# Side-chain changes in an antibody against an archaeal FeoA-like protein

The starting design is an antibody Fv set against loops and short helices of an archaeal ferrous iron transporter FeoA-like domain-containing protein. All structures and binding effects described here are computed, not measured.

Target: MNDMDEKAVPLSSLFPGEKAKIVALGHGRGRQRHFRTMGLMEGKIVEIIAVQPARGPIVLNVEGTQIAIGMGMARHILIRKL

Starting design: VH: QVQLQESGPGLVKPSETLSLTCTVSGFLVSSYTWHWVRQAPGKGLEWLGVITSAGKTSYNTPFTSRLTISVDTSKNQFSLKLSSVTAADTAVYYCARTDNTALLHWGQGTLVTVSS VL: EIVLTQSPDFQSVTPKEKVTITCRASQSVLENLHWYQQKPDQSPKLLIKHADTLQSGIPSRFSGSGSGTDFTLTINSLEAEDAATYYCQQGVYPPLTFGQGTKLEIK

This is the structural model for those sequences.
């Protein structure tokens, strides 16, 4: 019963093994198009597979497809944790 | 009712391994994400690392070579091992449960002193 | 790493006065800034989540505000039991980081 605090947070907040639903892809049509081309869309469930050290890329499973994105890009994707 | 309780030796010799266990009641340890945080005497709070429900870990950069966090589902516990300790590792150690990006449930804390 | 800088480090306050504590983040954390109270020999207790959401069981004299990089914790009409150290925390950009703390004492 902790639903009052389900504010969206950046994807960068997740740790390996956590799952979340994408709620927003940030600003800018170019960035949003780039994310959608990679399979990142609102409503999709993502799981963090790995986070490389020293601000390295984040490896995601997006409903069966693994992709990698930089930490700087991950901050623009908003999620709600499942 | 959720409770977290840290346990382990209160005194550890330099160069040895600090080992602590957090016993969890009210939640299955395998179903949530768990953190370790410490606080040196008179100092602020320092995040050490996390273990997720998938059994995966992430550690704060200064600790990546010395820190191991693990889970024992049969005892509903998660644990901390910090190797090669020095006096700088003297602190109160807390286990905690995440609530989104905050830490909602905390253990009572246990002081570990690193001394000869 | 996101550095959180609190102000003041220490404040001696008369009961019933208003207290304001600030937290500045080195880069935006949106609204994801949390406040804790820690009394001597106790664990931190979450007071406010997401800048302004007061947690269950926390007195209404506590409030929070801010977004981005500048955040404020306010205690309206301080009570003696509010003597404690207060911390801000962010968890949106690993590692999780805390402010250095603000110690409040009763004058």
């Amino acid at each position: 019963m902790n639903d009052m605090d389900e504010k969206a947070v950046p994807l960068s907040s997740l740790f390996p093994g956590e799952k979340a639903k994408i709620v927003a892809l940030g600003h800018g049509r170019g960035r949003q198009r780039h994310f959608r081309t990679m399979g990142l869309m609102e409503g999709k469930i993502v799981e963090i597979i790995a986070v490389q050290p020293a601000r390295g890329p984040i490896v995601l499973n997006v409903e069966g497809t693994q992709i990698a994105i930089g930490m700087g890009m991950a901050r623009h994707i908003l999620i709600r944790k499942l | 009712q959720v409770q977290l309780q840290e346990s382990g030796p209160g005194l550890v010799k330099p160069s040895e391994t600090l080992s602590l266990t957090c016993t969890v009641s009210g939640f299955l340890v395998s179903s949530y994400t768990w953190h370790w945080v410490r606080q040196a005497p008179g100092k602020g709070l320092e995040w050490l690392g996390v273990i997720t429900s998938a059994g995966k870990t992430s550690y704060n950069t200064p600790f990546t070579s010395r820190l191991t966090i693990s889970v024992d589902t049969s005892k509903n516990q998660f644990s901390l091992k910090l190797s090669s300790v020095t006096a700088a590792d003297t602190a109160v150690y807390y286990c905690a449960r995440t609530d989104n990006t905050a830490l909602l449930h905390w253990g009572q804390g246990t002081l570990v002193t690193v001394s000869s | 790493e996101i550095v959180l800088t609190q102000s003041p480090d220490f404040q001696s306050v008369t009961p019933k006065e208003k207290v304001t504590i600030t937290c500045r983040a080195s880069q935006s954390v949106l609204e994801n800034l949390h406040w804790y109270q820690q009394k001597p020999d106790q664990s931190p207790k979450l007071l406010i989540k997401h800048a302004d959401t007061l947690q269950s069981g926390i007195p209404s004299r506590f409030s929070g505000s801010g977004s981005g990089t500048d955040f404020t914790l306010t205690i309206n009409s301080l009570e003696a039991e509010d003597a404690a150290t207060y911390y801000c925390q962010q968890g949106v950009y690993p590692p999780l980081t805390f402010g250095q703390g603000t110690k409040l004492e009763i004058k």

Numbering is sequential along each chain, not by an antibody scheme. Heavy-chain His35, Trp47, Val50 and Ser58 join light-chain Pro94 and Leu96 around target Phe15. CDR-H2 follows target Pro16 to Glu18, CDR-H3 meets target Lys7 and Val9, and CDR-L3 lies along target Ser12 and Ser13. Each round is compared with the parent, the best design so far, and its changes are dropped unless stated otherwise.

## Round 1: heavy-chain Thr98Ser + light-chain Val92Met

Heavy-chain Thr98 grazes target Lys81. Light-chain Val92 rests on target Pro10, and its backbone hydrogen-bonds to target Ser12 and Ser13. Is this pair of changes good or bad for binding?

Very bad, by prediction. The variant has no reliable placement on the target. A long methionine may disturb the close backbone pairing, though either change could be responsible.

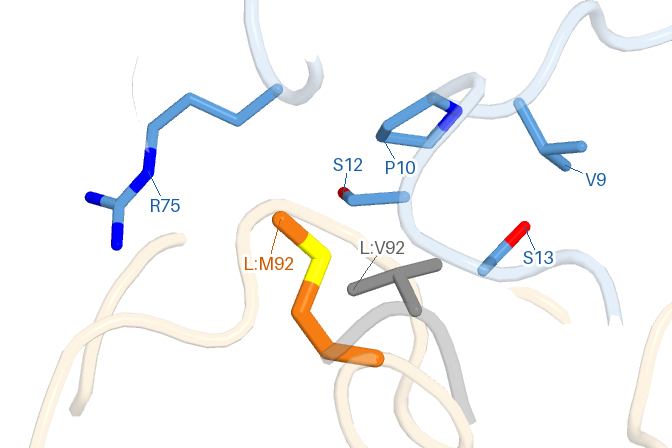
Light-chain Val92Met, with the old side chain gray, the new one orange, and target residues including Pro10, Ser12 and Ser13 blue. Throughout, dashed lines are the polar contacts of just the one model drawn; the description keeps to bonds found in a majority of the models.

## Round 2: heavy-chain Val50Leu + Ser53His + light-chain Gln55Tyr

Heavy-chain Val50 touches target Phe15, while heavy-chain Ser53 and light-chain Gln55 make no consistent contact. Would this variant be a stronger or a weaker candidate?

Far weaker, the prediction suggests, with no dependable bound structure. Leucine's extra carbon may crowd target Phe15.

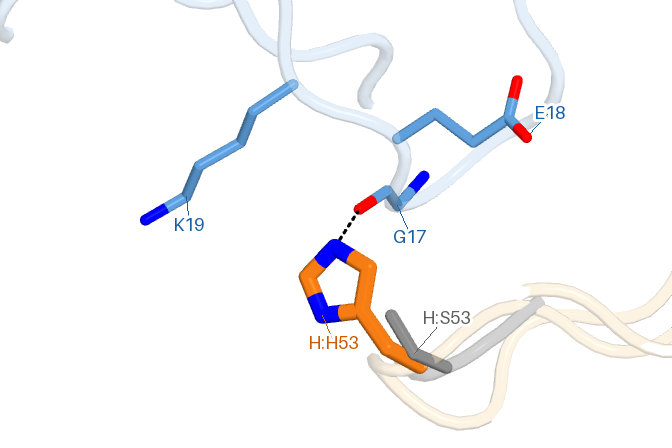
Heavy-chain Ser53His with target Gly17, Glu18 and Lys19.

## Round 3: heavy-chain Thr52Asp + Ser53Tyr + light-chain Glu31Met

Heavy-chain Thr52 hydrogen-bonds to the backbone of target Pro16 and lies against target Glu18; neighboring Ser53 has no regular partner. Light-chain Glu31 forms a salt bridge with target Lys7. Should this be considered a gain-of-binding variant?

No, it is predicted to lose heavily, and its position is uncertain. Aspartate probably repels target Glu18, and methionine cannot keep the salt bridge.

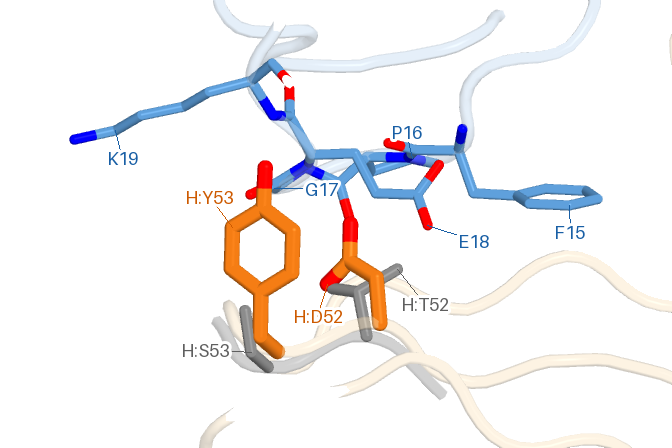
Heavy-chain Thr52Asp + Ser53Tyr, overlaid on the parent's pose, with target Phe15 through Lys19.

## Round 4: heavy-chain Ser58Tyr + light-chain Tyr93Thr

Heavy-chain Ser58 borders target Phe15, and light-chain Tyr93 leans on target Ser12 and Arg75. Is the effect on affinity positive, negative or null?

Positive, as computed, and both changes enter the parent. Heavy-chain Tyr58 spans target Phe15, Pro16 and Val51, while light-chain Thr93 meets target Met71. Heavy-chain Asn100 gains contact with target Val9, although heavy-chain His35 eases off target Phe15. The new ring plausibly buries nonpolar surface beyond serine's reach, but either change could supply the benefit.

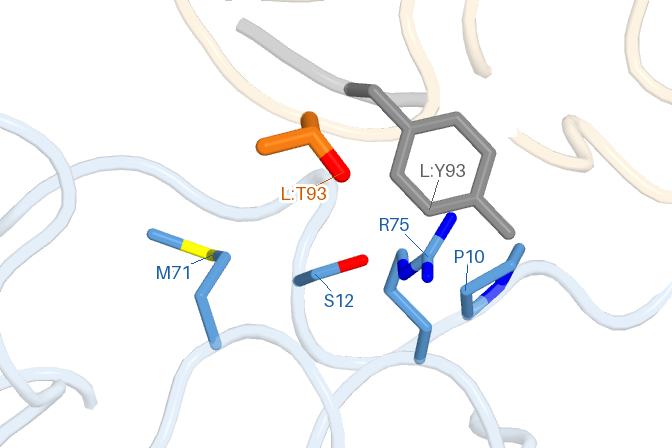
Light-chain Tyr93Thr with target Pro10, Ser12, Met71 and Arg75.

## Round 5: light-chain Leu30Ile + Val92Leu

Light-chain Leu30 skims target Pro10 and Arg75, and light-chain Val92 sits on the same proline. Will the target be bound less tightly after these changes?

Yes, far less tightly in the prediction, which yields no convincing complex. Both swaps preserve hydrophobicity but move a branch point, so shape may matter here.

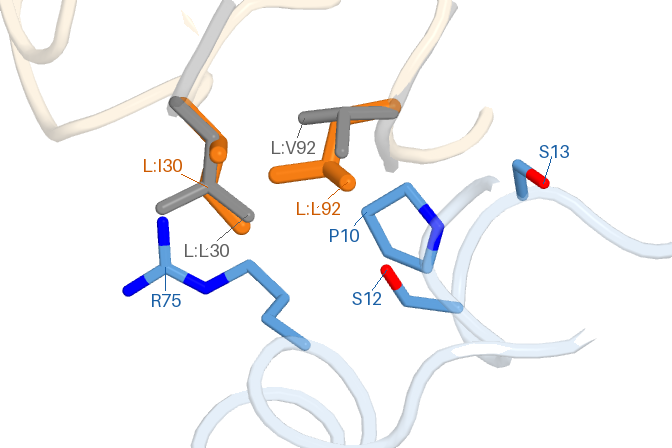
Light-chain Leu30Ile + Val92Leu, overlaid on the parent's pose, with target Pro10, Ser12, Ser13 and Arg75.

## Round 6: heavy-chain Thr33Ile + His35Arg

In CDR-H1, Thr33 hydrogen-bonds to target Glu18 and His35 brushes target Phe15. Are the replacements good or bad for binding?

They are predicted to be very bad, leaving no clear docking arrangement. Isoleucine lacks the bonding hydroxyl, and arginine probably pushes a bulky charge into the nonpolar pocket around target Phe15.

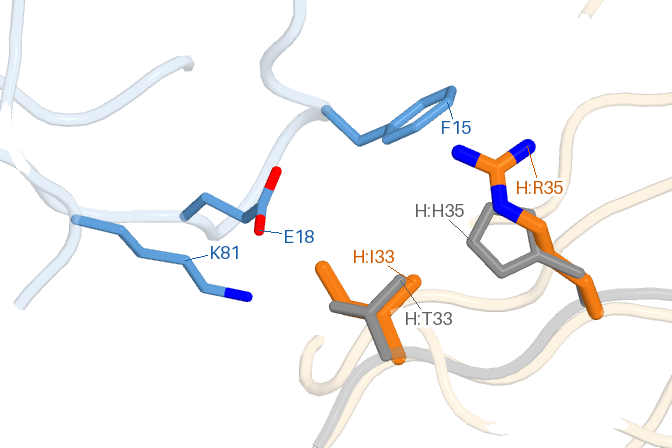
Heavy-chain Thr33Ile + His35Arg with target Phe15, Glu18 and Lys81.

## Round 7: light-chain Leu30Asp + Glu31Tyr + Gly91Tyr

Light-chain Leu30 lightly contacts target Pro10 and Arg75, light-chain Glu31 pairs with target Lys7, and light-chain Gly91 just reaches target Ser13. Would this be a stronger or a weaker candidate?

Much weaker, it seems from the modelling, and no trustworthy pose emerges. The salt-bridging carboxylate is removed, and tyrosine may not fit where glycine sits.

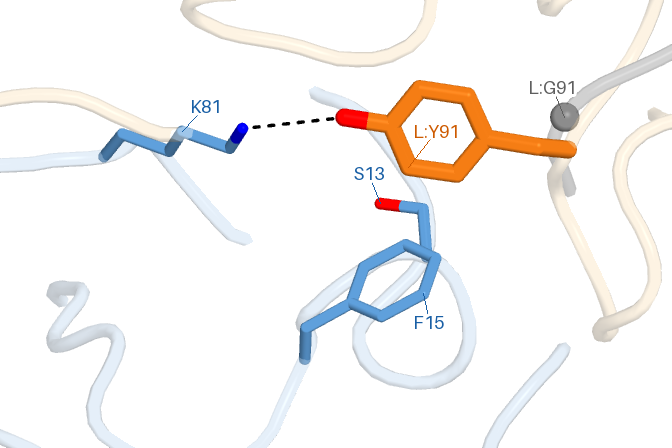
Light-chain Gly91Tyr with target Ser13, Phe15 and Lys81.

## Round 8: heavy-chain Val50Tyr + Thr52Phe + Thr101Tyr

Heavy-chain Val50 and Thr52 flank target Phe15, the threonine also bonding to the backbone of target Pro16. Heavy-chain Thr101 touches target Val9. Does this variant gain binding?

No, a large loss is expected, and the complex is poorly defined. Three aromatic rings likely overfill spaces occupied by small side chains, and phenylalanine cannot make threonine's hydrogen bond.

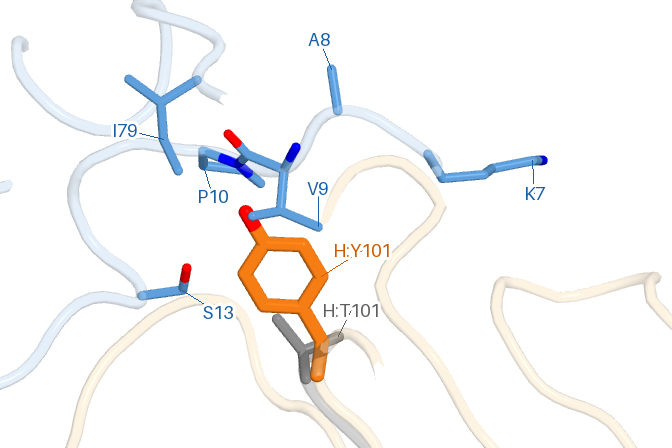
Heavy-chain Thr101Tyr, overlaid on the parent's pose, with target Lys7, Val9, Pro10 and Ile79.

## Round 9: light-chain Asn32Arg + Gly91Tyr + Pro94Arg

Light-chain Asn32 grazes target Val9 and Pro10, light-chain Gly91 skirts target Ser13, and light-chain Pro94 presses on target Phe15. Is the effect on affinity positive, negative or null?

Strongly negative, as modelled, with no credible binding geometry. Added bulk and a charge beside target Phe15 are plausible causes.

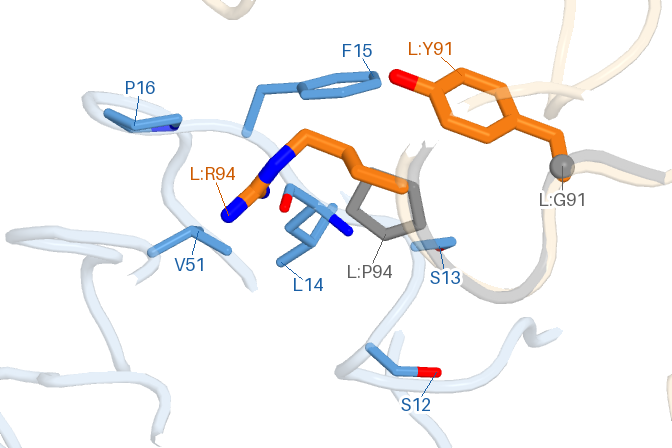
Light-chain Gly91Tyr + Pro94Arg, overlaid on the parent's pose, with target Ser12 through Pro16 and Val51.

## Round 10: heavy-chain Tyr58Leu + light-chain Ser28Thr + Pro94Ser

Heavy-chain Tyr58 covers target Phe15, Pro16 and Val51. The backbone of light-chain Ser28 bonds to target Arg75, and light-chain Pro94 adjoins target Phe15. Will the target be held less tightly?

Yes, the predicted hold is much looser, and the placement is unresolved. Removing two rings from around target Phe15 may leave it poorly enclosed.

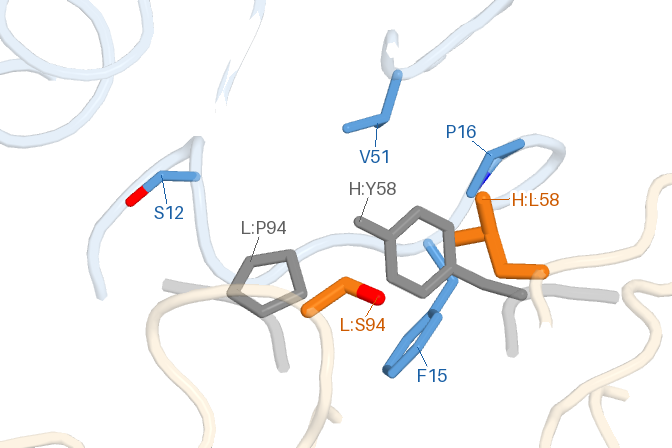
Heavy-chain Tyr58Leu + light-chain Pro94Ser with target Ser12, Phe15, Pro16 and Val51.

## Round 11: heavy-chain Thr98Glu + Asp99Ser + light-chain Asn32Val

Heavy-chain Thr98 only brushes target Lys81, and heavy-chain Asp99 has no stable partner. Light-chain Asn32 makes marginal contact with target Val9 and Pro10. Is this combination good or bad for binding?

Very good, by prediction, and all three changes join the parent. Heavy-chain Glu98 forms a salt bridge with target Lys81, despite lying near target Glu18. Heavy-chain Ser99 hydrogen-bonds to target Asp3, which also pairs with heavy-chain Arg97, and light-chain Val32 settles on target Pro10. Heavy-chain Tyr32 and His35 pick up target Met1 and Phe15 respectively, while heavy-chain Asn100 leaves target Val9.

Removing the aspartate may let the target's acidic N-terminal stretch approach, and valine suits a nonpolar proline ring. The individual contributions cannot be separated.

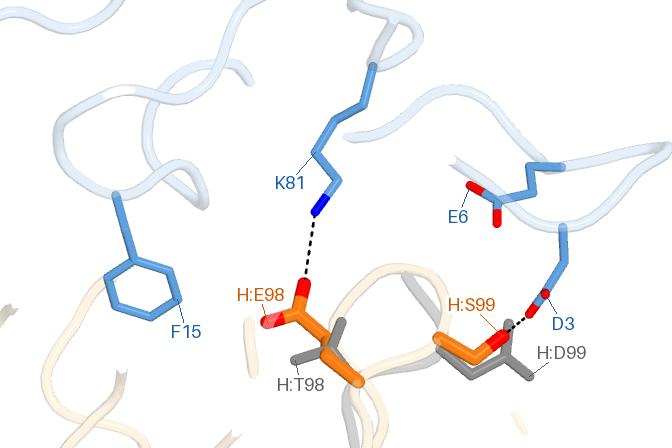
Heavy-chain Thr98Glu + Asp99Ser with target Asp3, Glu6, Phe15 and Lys81.

## Round 12: heavy-chain Thr52Ile + light-chain Leu96Glu

Heavy-chain Thr52 touches target Phe15 and Glu18 and bonds to the backbone of target Pro16. Light-chain Leu96 also meets target Phe15. Would the variant be a stronger or a weaker candidate?

Far weaker, as computed, without a reliable bound arrangement. Isoleucine forfeits the hydrogen bond, and burying glutamate against a phenyl ring is probably costly.

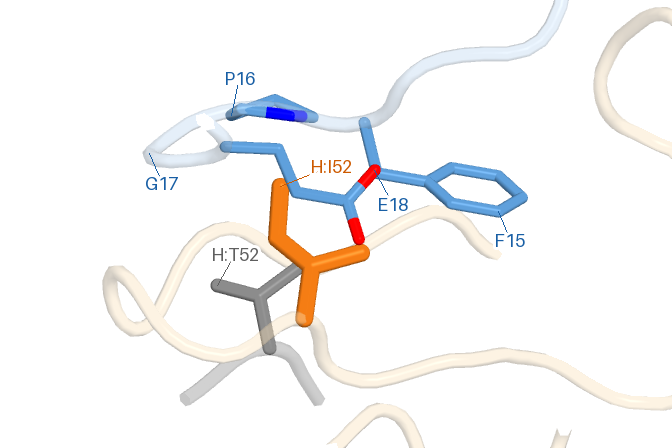
Heavy-chain Thr52Ile, overlaid on the parent's pose, with target Phe15 through Glu18.

## Round 13: heavy-chain Thr33His + light-chain Ser28Val

Heavy-chain Thr33 hydrogen-bonds to target Glu18, and the backbone of light-chain Ser28 to target Arg75. Should this count as a gain-of-binding variant?

No, predicted binding falls sharply. Both bonds survive, and the histidine lies against target Phe15 and Glu18. Light-chain Gln27 and Thr93 even add bonds to target Arg75 and Ser12 respectively. However, heavy-chain His35 loses target Phe15, and heavy-chain Thr52 loses its bond to target Pro16 and its contact with target Glu18. The larger histidine may displace neighbors that matter more.

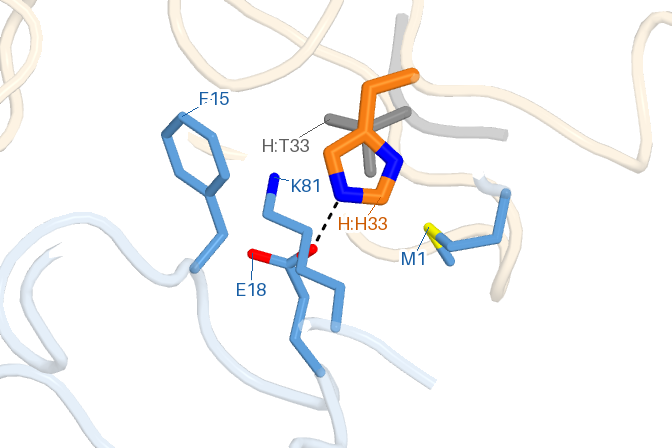
Heavy-chain Thr33His with target Met1, Phe15, Glu18 and Lys81.

## Round 14: light-chain Val29Asp + Val92Ser + Thr93Arg

Light-chain Val29 just reaches target Arg75, light-chain Val92 covers target Pro10, and light-chain Thr93 touches target Met71. Is the effect on affinity positive, negative or null?

About null in the prediction, so the parent stays. Light-chain Ser92 keeps the backbone bonds to target Ser12 and Ser13 but gives up the proline contact. The backbone bond to target Arg75 passes from light-chain Ser28 to Asp29. Light-chain Arg93 touches target Ser12 and Met71, close to the like charge of target Arg55. Elsewhere, heavy-chain Asn100 bonds to target Asp5, and light-chain Glu31 loses its salt bridge. Gains and losses may cancel.

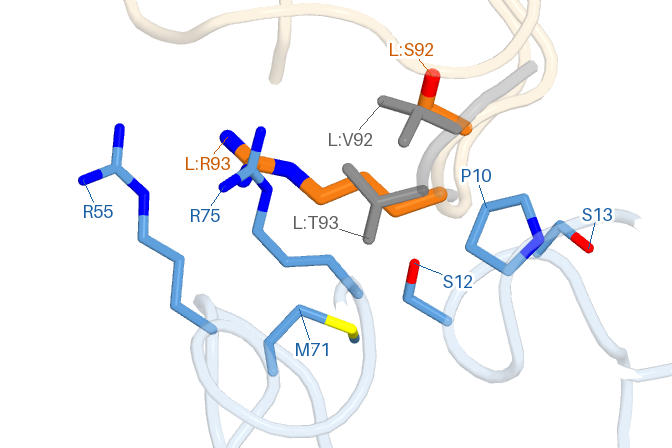
Light-chain Val92Ser + Thr93Arg with target Pro10, Ser12, Ser13, Arg55 and Met71.

## Round 15: heavy-chain Arg97Lys + Asn100His + light-chain Thr93Gln

Heavy-chain Arg97 forms a salt bridge with target Asp3. Heavy-chain Asn100 touches target Glu6 and bonds to the backbone of target Lys7, while light-chain Thr93 meets target Met71. Will the target be bound less tightly?

Yes, weaker binding is predicted. Heavy-chain His100 bonds to target Glu6 and the backbone of target Asp3, light-chain Gln93 and Gln27 bond to target Arg75, and light-chain Lys49 pairs with target Glu6. Yet heavy-chain Lys97 scarcely reaches target Asp3, heavy-chain Ser99 loses its bond there, and packing on target Met1 and Pro10 thins. Those losses apparently outweigh the additions.

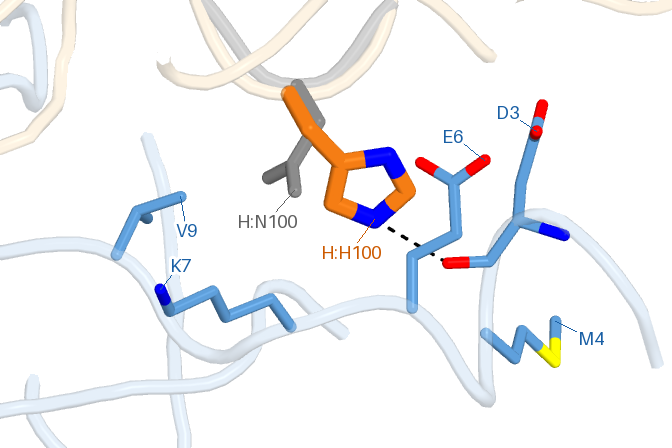
Heavy-chain Asn100His with target Asp3, Glu6 and Lys7.

## Round 16: heavy-chain Glu98Arg + light-chain Leu30Tyr + Val92Leu

Heavy-chain Glu98 pairs with target Lys81 near target Glu18. Light-chain Leu30 rests on target Pro10 and Arg75, sharing the proline with light-chain Val92. Are these changes good or bad for binding?

Very bad, as modelled. Heavy-chain Arg98 pairs with target Glu18 and reaches target Ser13 and Phe15, but faces the positive charge of target Lys81. Light-chain Leu92 keeps its backbone bonds, whereas light-chain Tyr30 merely skims target Arg75 and His76. Heavy-chain Tyr32 loses target Met1, and light-chain Ser28 loses target Arg75. Charge reversal and poorer packing may both contribute.

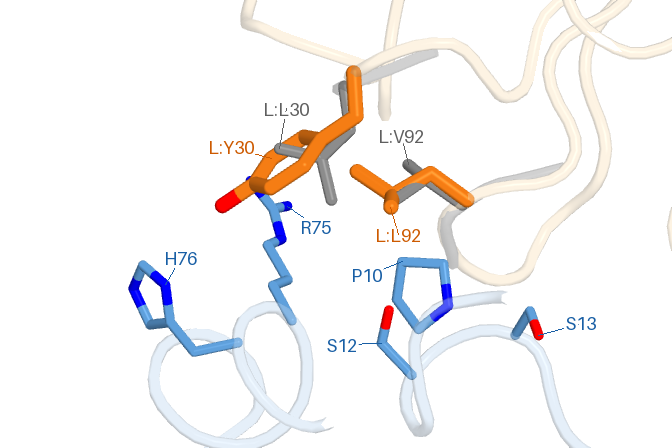
Light-chain Leu30Tyr + Val92Leu with target Pro10, Ser12, Ser13, Arg75 and His76.

## Which design ranks highest?

The round 11 variant does, with far better predicted binding than the start. It carries heavy-chain Ser58Tyr + Thr98Glu + Asp99Ser and light-chain Asn32Val + Tyr93Thr.

Final design: VH: QVQLQESGPGLVKPSETLSLTCTVSGFLVSSYTWHWVRQAPGKGLEWLGVITSAGKTYYNTPFTSRLTISVDTSKNQFSLKLSSVTAADTAVYYCARESNTALLHWGQGTLVTVSS VL: EIVLTQSPDFQSVTPKEKVTITCRASQSVLEVLHWYQQKPDQSPKLLIKHADTLQSGIPSRFSGSGSGTDFTLTINSLEAEDAATYYCQQGVTPPLTFGQGTKLEIK

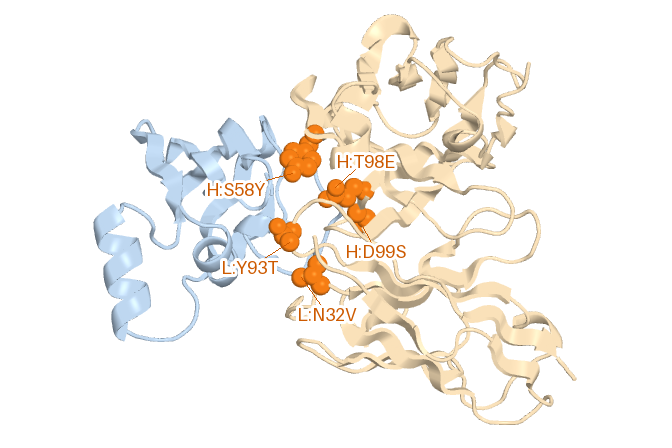
The final complex, with the target pale blue, the binder pale orange, and side chains that differ from the start as orange spheres.

## What does this target want from a binder?

Because the changes come in groups, preferences at single positions are inferences. The predictions favor a snug, uncharged pocket for target Phe15, built from heavy-chain His35, Trp47, Val50 and an aromatic Tyr58, with light-chain Pro94 and Leu96. Beside it, they favor small hydroxyl-bearing threonines at heavy-chain 33 and 52, bonding to target Glu18 and the backbone of target Pro16.

In CDR-H3, they favor Arg97 and a small, neutral Ser99 for target Asp3, and an acidic Glu98 for target Lys81. Target Pro10 suits aliphatic side chains at light-chain 30 and 32. Light-chain 92 bonds through its backbone and appears best kept small, while light-chain 93 seems more tolerant.

The predictions disfavor charge or extra bulk inside the pocket, large residues at light-chain 91, and new peripheral bonds gained at the expense of those to target Asp3 and Pro16.